# Designing a minibinder against a Trichonephila ubiquitin-like protease domain protein

The target was a Trichonephila protein containing a ubiquitin-like protease family domain, and the sequence used may be just one domain of it.

Target sequence: MYGFAIRQFLEKCEHHGSSFKGVFSADRIPDLRQWEKASVIVNTQISVGEYGHWLTLYYKDNKLEFFDSFGRHFAEFQYISDYVKQFPDVVSNTIQIQNISSVVCGLYCIFFTLLRDLNYEMNQILKGLSDLGKDRDQHLYNLYTIFNNVFDKLQATEDINLKRKICYDAFIDFDGEG

The target's site was largely helical, with hydrophobic residues such as Phe111, Leu115, Leu143 and Phe147 bordered by polar ones such as Lys127 and Arg164. Loops contributed His15, Tyr120 and the stretch from Phe171 to Phe174. The binder was a 64-residue minibinder that laid two helices against this surface.

Starting binder: DKKKAKIFSKFILVEVLKFIFKRFLFDDDDEDDDEIEAFEDDIKKISKKINKVVKIVFKDDDRR

Co-folded model of the target and the binder:
């Protein structure tokens, strides 16, 4: 999943409560302490646009959270480890929630960021994502696809009543599937 | 299992659709929440189960 696709999706979801500040390579992470609340999606490599692994850094209340869908510790990534060590309070997930054979780490970062902005804690998010079951990668991909389709439809109109109907119909179609 | 997955998926759908709707509706006026509330009301009539399960699955935090 490309960094531009991650950025586009989160920018389209952006509002007053959003934490998202961008997508960065491992060596170019901005100082998140300049904001009251901030999140970034970071590549494990120092060159953005290559196929690396996507991670989330989430900063709130003087606490930095490191999220890796594979459940690896930040110490495994030199540039990220050097960045994270500047923070006095750091939490890292330890549970692997992404299937090892999948390439959808960007989706886990997207939905972790969104759910954290909804004020769910890391452990609650991990529990919820685990509740998606063995097909959780596919569930997140299906949701991502639905949202991109909604983005396209919303861009095609300025009519607020039609915009509301577009969003309502997306929910109805998804709910009707089961 | 499958029931939890469907309900959690619907929860994500609703919450993210609210973000998307707000983003495409209010480019320069951040105080107009009435249209988001109308959307929430529209889906709330159908998604009564979502609200109940969110409280159960995410644990009711006694924040009083």
């Amino acid at each position: 999943m490309y960094g531009f696709a991650i950025r586009q999706f989160l920018e389209k979801c952006e509002h007053h409560g959003s934490s998202f500040k961008g997508v960065f390579s491992a060596d170019r992470i901005p100082d998140l302490r300049q904001w009251e609340k901030a999140s970034v999606i970071v590549n494990t490599q120092i060159s953005v646009g290559e196929y690396g692994h996507w991670l989330t850094l989430y900063y709130k209340d003087n606490k930095l959270e490191f999220f890796d869908s594979f459940g690896r510790h930040f110490a495994e990534f030199q540039y990220i480890s050097d960045y994270v060590k500047q923070f006095p309070d750091v939490v890292s997930n330890t549970i692997q929630i992404q299937n090892i054979s999948s390439v959808v780490c960007g989706l886990y970062c997207i939905f972790f960021t969104l759910l954290r902005d909804l004020n769910y804690e890391m452990n609650q998010i991990l529990k919820g994502l685990s509740d998606l079951g063995k097909d959780r990668d596919q569930h997140l991909y299906n949701l991502y696809t639905i949202f991109n389709n909604v983005f396209d439809k919303l861009q095609a109109t300025e009519d607020i009543n039609l915009k509301r109907k577009i969003c309502y119909d997306a929910f109805i179609d998804f709910d009707g599937e089961g | 299992d499958k029931k939890k997955a469907k309900i959690f998926s619907k929860f994500i759908l609703v919450e993210v659709l609210k973000f998307i709707f707000k983003r495409f509706l209010f480019d320069d006026d951040d105080e107009d929440d009435d249209e988001i509330e109308a959307f929430e009301d529209d889906i709330k009539k159908i998604s009564k189960k979502i609200n109940k399960v969110v409280k159960i699955v995410f644990k009711d935090d006694d924040r009083r």

All structures and outcomes here came from computation, and none was measured by experiment. Each round mutated the parent sequence, meaning the best design up to that point, and was compared with it.

## Round 1

The binder received lysine in place of Phe11, tyrosine in place of Phe39 and valine in place of Ile46, and computed binding went down. In the parent, Phe11 on the first helix had rested against target Tyr120. On the second helix, Phe39 had met target Arg164 and Cys167, and Ile46 had met target Tyr168, Phe171 and Ile172. The variant could not be placed reliably. Adding a charge, adding a hydroxyl and shortening a side chain could each have disturbed this packing, but their effects were not separable. The parent was kept.

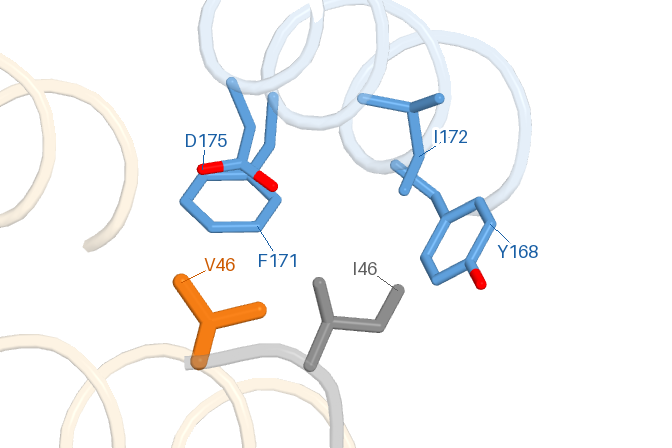
Valine in place of binder Ile46, laid onto the parent's pose near target Tyr168, Phe171 and Ile172, with the old side chain gray, the new one orange and target residues blue. In every panel, a dashed line is a polar contact in that particular model; the discussion ignores those that don't recur across predictions.

## Round 2

With isoleucine in place of Phe39 and arginine in place of Asp61, the binder was less likely to bind, by the model, and was discarded. Asp61, in a loop, had only grazed target Gln124, whereas Phe39 had lain against target Arg164 and Cys167. Again no dependable pose emerged. Both rounds so far had replaced Phe39, suggesting that its flat, nonpolar ring mattered, though neither changed it alone.

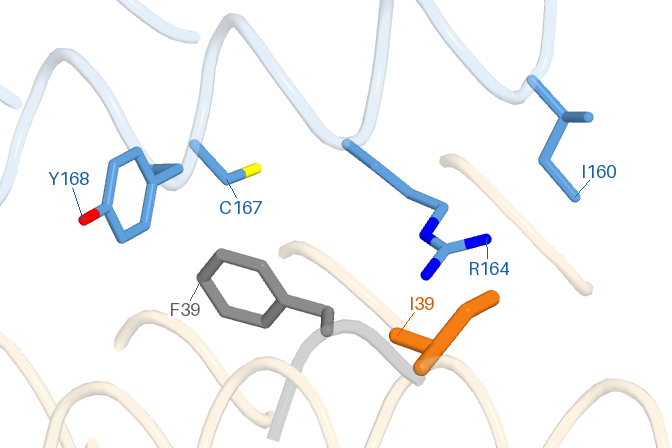
Isoleucine in place of binder Phe39, with target Ile160, Arg164, Cys167 and Tyr168.

## Round 3

Alanine in place of Ile7 left computed binding essentially unchanged. Neither side chain at this first-helix position kept in contact with the target, which probably explains the tolerance. Elsewhere, binder Leu17 picked up target Ala170 while binder Phe19 lost target Cys13. The mutation was not retained.

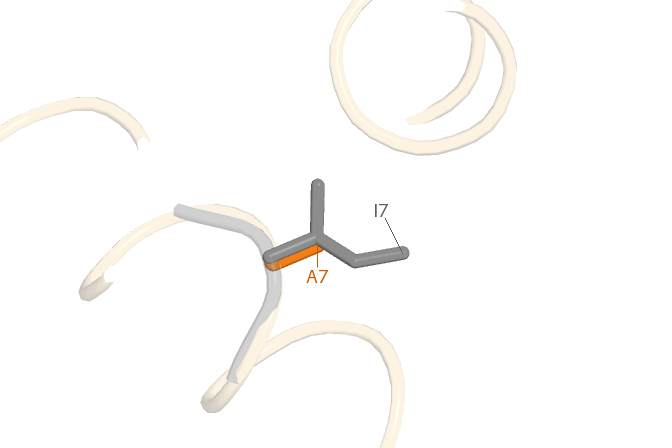
Alanine in place of binder Ile7, with no target residue near enough to be drawn.

## Round 4

Computed binding went up with arginine in place of Lys6, leucine in place of Val16 and serine in place of Val54. Binder Val16 had touched target Leu114 and Phe147, and the longer leucine reached target Phe9 and Phe111 as well as Phe147. Binder Arg6 stayed beside target Gly178 without the lysine's backbone hydrogen bond, and Ser54 gave up the valine's faint contact with target Tyr120. Fuller occupation of an aromatic pocket by Leu16 was a plausible explanation, but it was not isolated. All three mutations entered the parent sequence.

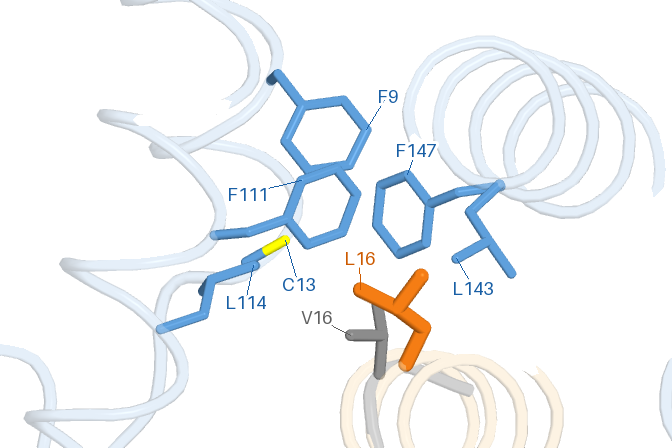
Leucine in place of binder Val16, among target Phe9, Phe111, Leu114 and Phe147.

## Round 5

Leucine in place of Ala5, leucine in place of Phe24 and threonine in place of Phe58 sent computed binding sharply down. Binder Ala5 had sat against target Leu132 and His139, with a backbone hydrogen bond to target Asp131. Binder Phe24 had covered target Phe151, Leu154, Gln155 and Lys163, and Phe58 had met target Tyr120 and Gln124. The model found no trustworthy pose for the variant. Crowding at position 5 or the removal of either ring might have been responsible, and the parent stood.

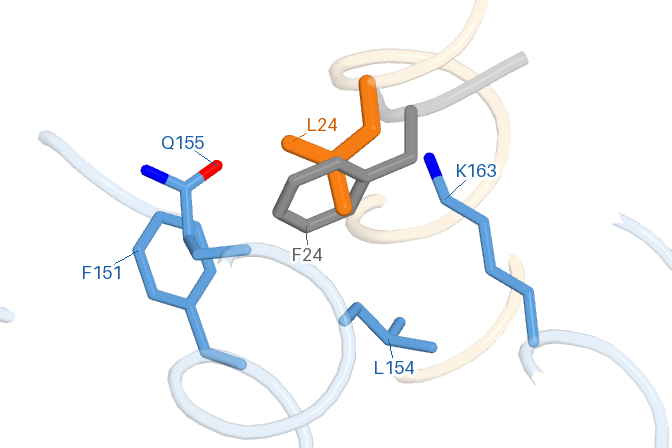
Leucine in place of binder Phe24, with target Phe151, Leu154, Gln155 and Lys163.

## Round 6

Given isoleucine in place of Phe19 and leucine in place of Val53, the binder became more likely to bind, by the model. Binder Ile19 kept the ring's contacts with target Cys13, His15 and Leu118 but lost target Leu114. Position 53, on the second helix, stayed clear of the target. A hydrogen bond appeared between binder Glu15 and target Tyr120, while several packing contacts disappeared, so the contacts offered no clear explanation. Both mutations were carried forward.

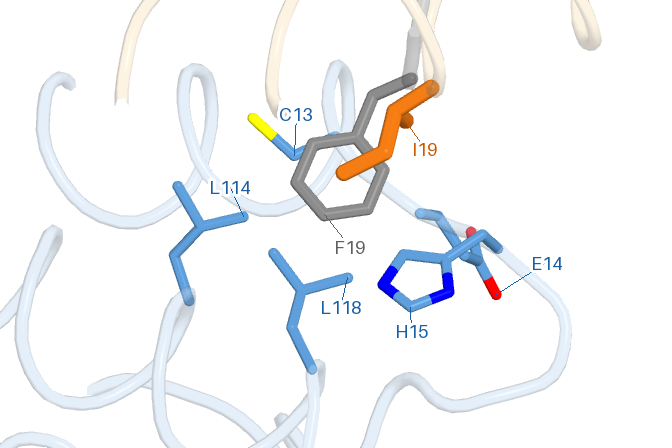
Isoleucine in place of binder Phe19, near target Cys13, His15, Leu114 and Leu118.

## Round 7

Isoleucine in place of Ser9 and tyrosine in place of Phe58 brought computed binding down. Binder Ile9 pressed against target Leu132, His139, Leu143 and Phe174, which the serine had only skimmed. Binder Tyr58, however, lost the phenylalanine's contacts with target Tyr120 and Gln124, and the hydrogen bonds from binder Ala5 and Glu15 also disappeared. These losses may have outweighed the new packing, leaving the value of Ile9 itself unknown. Neither mutation was kept.

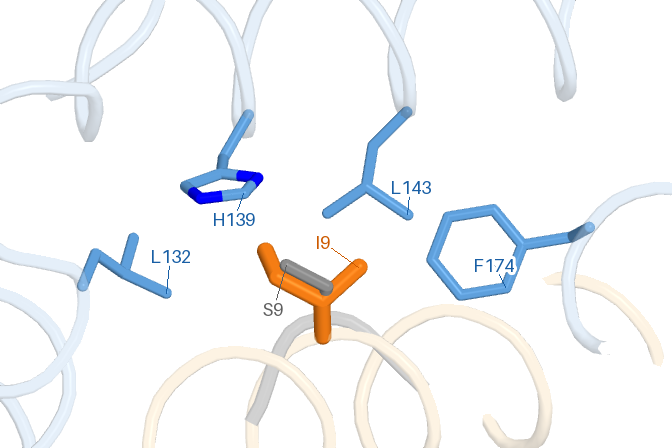
Isoleucine in place of binder Ser9, with target Leu132, His139, Leu143 and Phe174.

## Round 8

The binder took leucine in place of Ile12 and glutamine in place of Leu13, and computed binding went up. Binder Leu12 kept target Leu143 and exchanged target Phe111 for Leu115. Binder Leu13 had touched target Phe174, whereas the glutamine lay against target Leu143. One turn along the helix, binder Leu16 gained target Phe111 and Leu143 and lost Leu114. The first helix may have settled better into the hydrophobic surface, though neither mutation could be credited alone. Both joined the parent sequence.

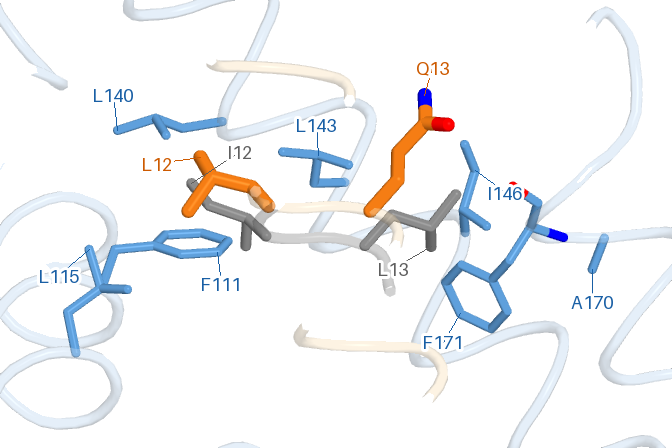
Leucine in place of binder Ile12 and glutamine in place of Leu13, near target Phe111, Leu115, Leu143 and Phe171.

## Round 9

Isoleucine in place of Glu15 made the binder more likely to bind, by the model. The glutamate had lain against target Leu118 and Tyr120, hydrogen bonding to the tyrosine. Isoleucine gave up that bond and nestled against target Leu115 and Leu118, while binder Leu12 gained target Phe111. A carboxylate is costly to shield from water beside leucines, so a nonpolar side chain probably suited this spot better, even at the price of a hydrogen bond. This variant became the parent.

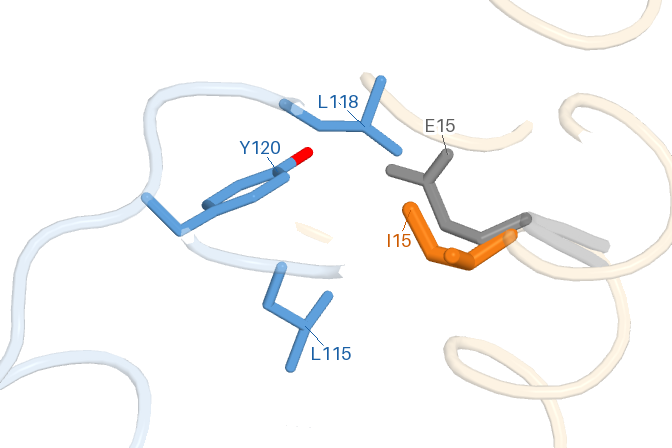
Isoleucine in place of binder Glu15, beside target Leu115, Leu118 and Tyr120.

## Round 10

Computed binding held about level with arginine in place of Lys49. The lysine, on the second helix, had leaned on target Phe174, while the arginine merely brushed target Asp175. Binder Lys10 traded its hydrogen bond to the backbone of target Asp173 for a salt bridge with target Asp175. The exchanges along this loop apparently balanced out, and the parent stayed.

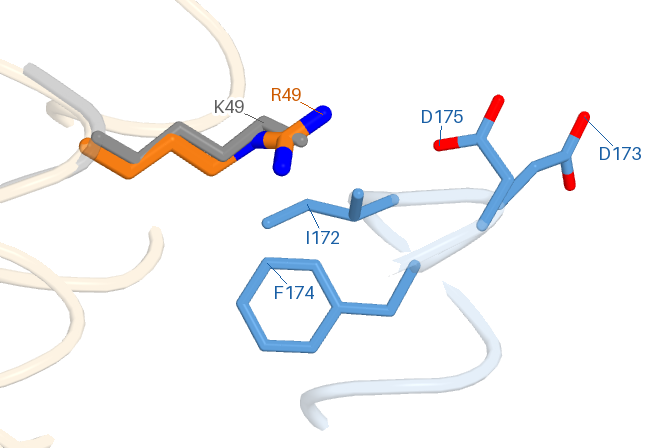
Arginine in place of binder Lys49, beside the target loop from Ile172 to Asp175.

## Round 11

Arginine in place of Lys49, now combined with tyrosine in place of Phe58, left the binder far less likely to bind, by the model. Binder Arg49 formed a salt bridge with target Asp175, but Tyr58 moved from target Tyr120 and Gln124 to Lys127 and Gly128. Binder Lys4 also came close to the like charge of target Lys127. Since the arginine alone had been neutral, the tyrosine was the likelier cause. The variant was dropped.

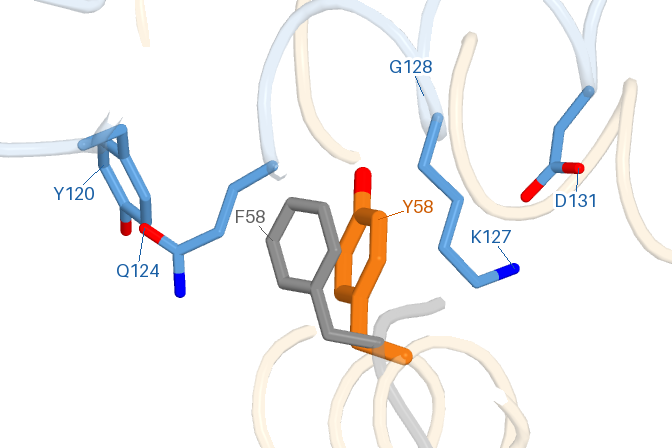
Tyrosine in place of binder Phe58, with target Tyr120, Gln124, Lys127, Gly128 and Asp131.

## Round 12

With tyrosine in place of Phe58 as the only mutation, computed binding went down steeply. The ring again left target Tyr120 and Gln124 for Lys127 and Gly128, and the binder's pose shifted. Binder Lys4 approached target Lys127, and binder Lys10 lost its hydrogen bond to target Asp173. The added hydroxyl was therefore enough to cause the predicted loss, perhaps because it could not fit where the phenylalanine sat. This agreed with rounds 7 and 11, in which tyrosine also vacated that spot. Phe58 was retained.

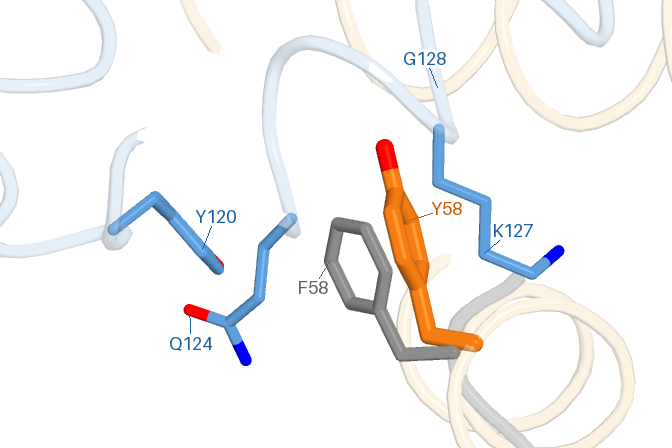
Tyrosine in place of binder Phe58, near target Tyr120, Gln124, Lys127 and Gly128.

## Round 13

Computed binding went down with arginine in place of Lys22 and isoleucine in place of Asp62. Binder Arg22 touched target His15 just as the lysine had, and loop position 62 made no lasting contact in either form. Elsewhere, binder Ile15 lost target Leu115 and binder Phe21 lost target Arg164. Contacts at the mutated positions did not account for the decline, and the parent was kept.

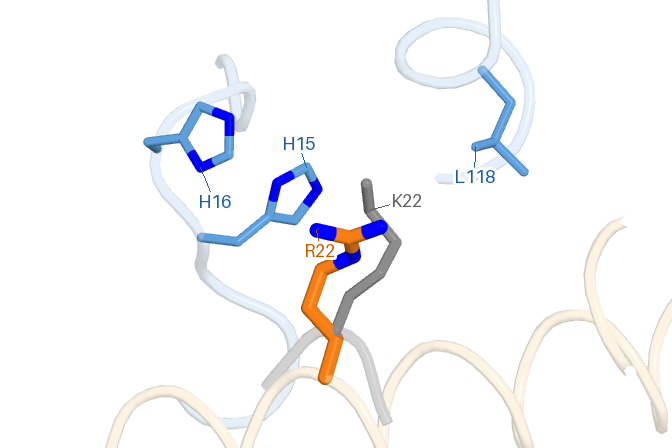
Arginine in place of binder Lys22, with target His15, His16 and Leu118.

## Round 14

A variant with methionine in place of Gln13 and valine in place of Ile46 was less likely to bind, by the model. Binder Met13 preserved the glutamine's contacts with target Leu143 and Phe171, and Val46 still met target Phe174. More distantly, binder Ile15 lost target Leu115 and binder Lys22 lost target His15. The smaller valine, also present in round 1, may have packed less fully, but it was never tested alone. Both mutations were set aside.

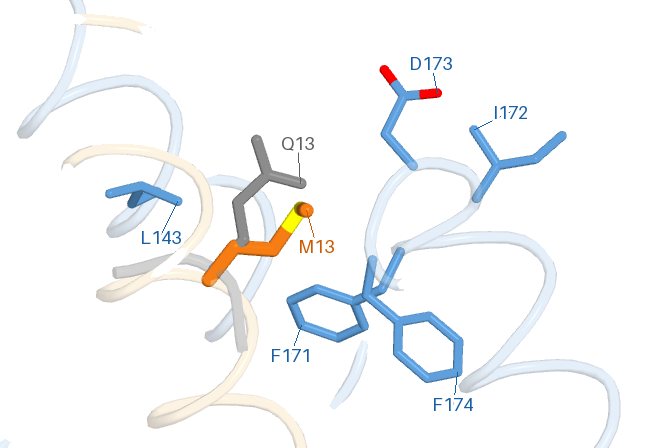
Methionine in place of binder Gln13, near target Leu143, Phe171 and Phe174.

## Round 15

Methionine in place of Leu17 and alanine in place of Leu25 took computed binding down. Binder Met17 met the same target residues as the leucine: Cys167, Tyr168, Phe171 and Phe174. Binder Ala25 lost a marginal contact with target His16, and binder Arg23 lost its hydrogen bond to the backbone of target Glu11. Methionine's flexibility may have made it costlier to hold in place, although the contacts did not settle the cause. The parent remained.

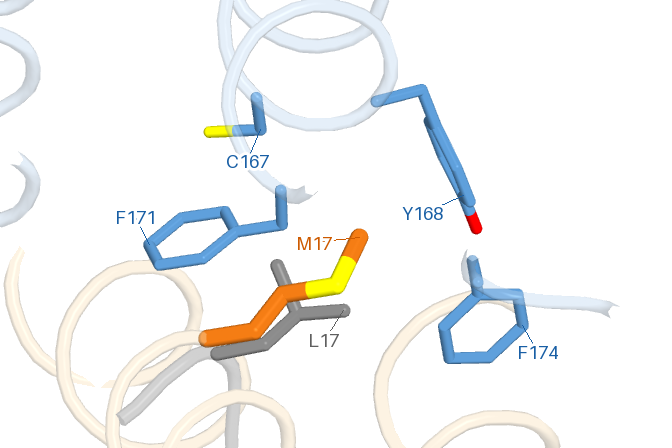
Methionine in place of binder Leu17, among target Cys167, Tyr168, Phe171 and Phe174.

## Round 16

With arginine in place of Gln13 and histidine in place of Glu35, the binder was about as likely to bind as before, by the model. Binder Arg13 kept target Leu143 and Phe171 and added Phe174, while His35 touched target Ile160 as the glutamate had. Binder Lys10 lost its hold on target Asp173. Position 13 seemed to accept a long polar side chain, possibly because its carbon stem supplied the packing. Neither mutation was adopted.

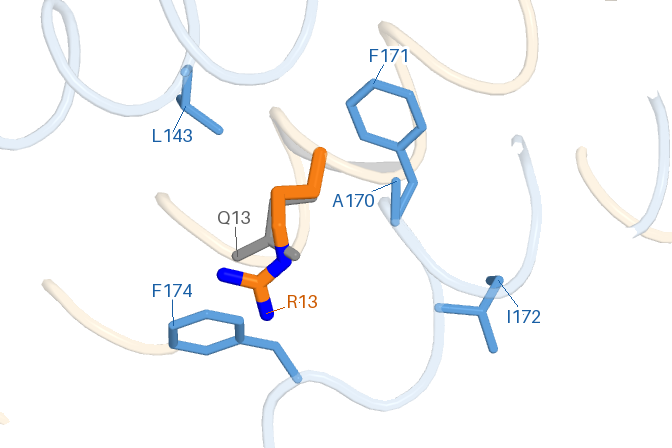
Arginine in place of binder Gln13, with target Leu143, Phe171 and Phe174.

## The final design

The best design came from round 9. It carried Arg6, Leu12, Gln13, Ile15, Leu16, Ile19, Leu53 and Ser54, and its computed binding was far above that of the start, with a confidently predicted interface.

Final binder: DKKKARIFSKFLQVILLKIIFKRFLFDDDDEDDDEIEAFEDDIKKISKKINKLSKIVFKDDDRR

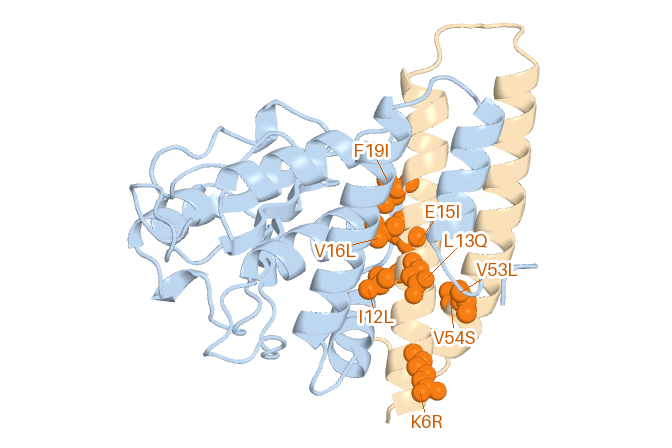
The final complex, with the target pale blue, the binder pale orange and side chains that differ from the start as orange spheres.

## What the target wants from a binder

The predictions favored a first helix with aliphatic side chains at its center: Leu12, Ile15 and Leu16 against the target patch of Phe111, Leu115, Leu118, Leu143 and Phe147. Isoleucine over glutamate at position 15 was the only improvement traced to a single mutation. Binder Leu17 and Ile20 extended the packing to target Cys167 and Phe171, and Ile19 reached target Cys13 and Leu114. Position 13 accommodated a long polar residue.

Binder phenylalanines flanked this core, with Phe8 at target Leu129 and Leu132, Phe11 at target Tyr120, Phe21 and Phe39 at target Arg164, and Phe24 at target Leu154. The clearest preference was for binder Phe58 against target Tyr120 and Gln124. Polar anchors ran from binder Asp42 to target Arg164 and Tyr168, and from binder Ala5, Lys10 and Arg23 to the target's backbone.

The predictions argued most strongly against tyrosine at binder position 58. They also suggested caution in replacing binder Ala5, Phe11, Leu17, Phe24, Phe39 or Ile46, although these were changed only in combinations. An added salt bridge or extra local packing did not reliably raise computed binding, and the favored designs paired a nonpolar center with Phe58 still in its seat.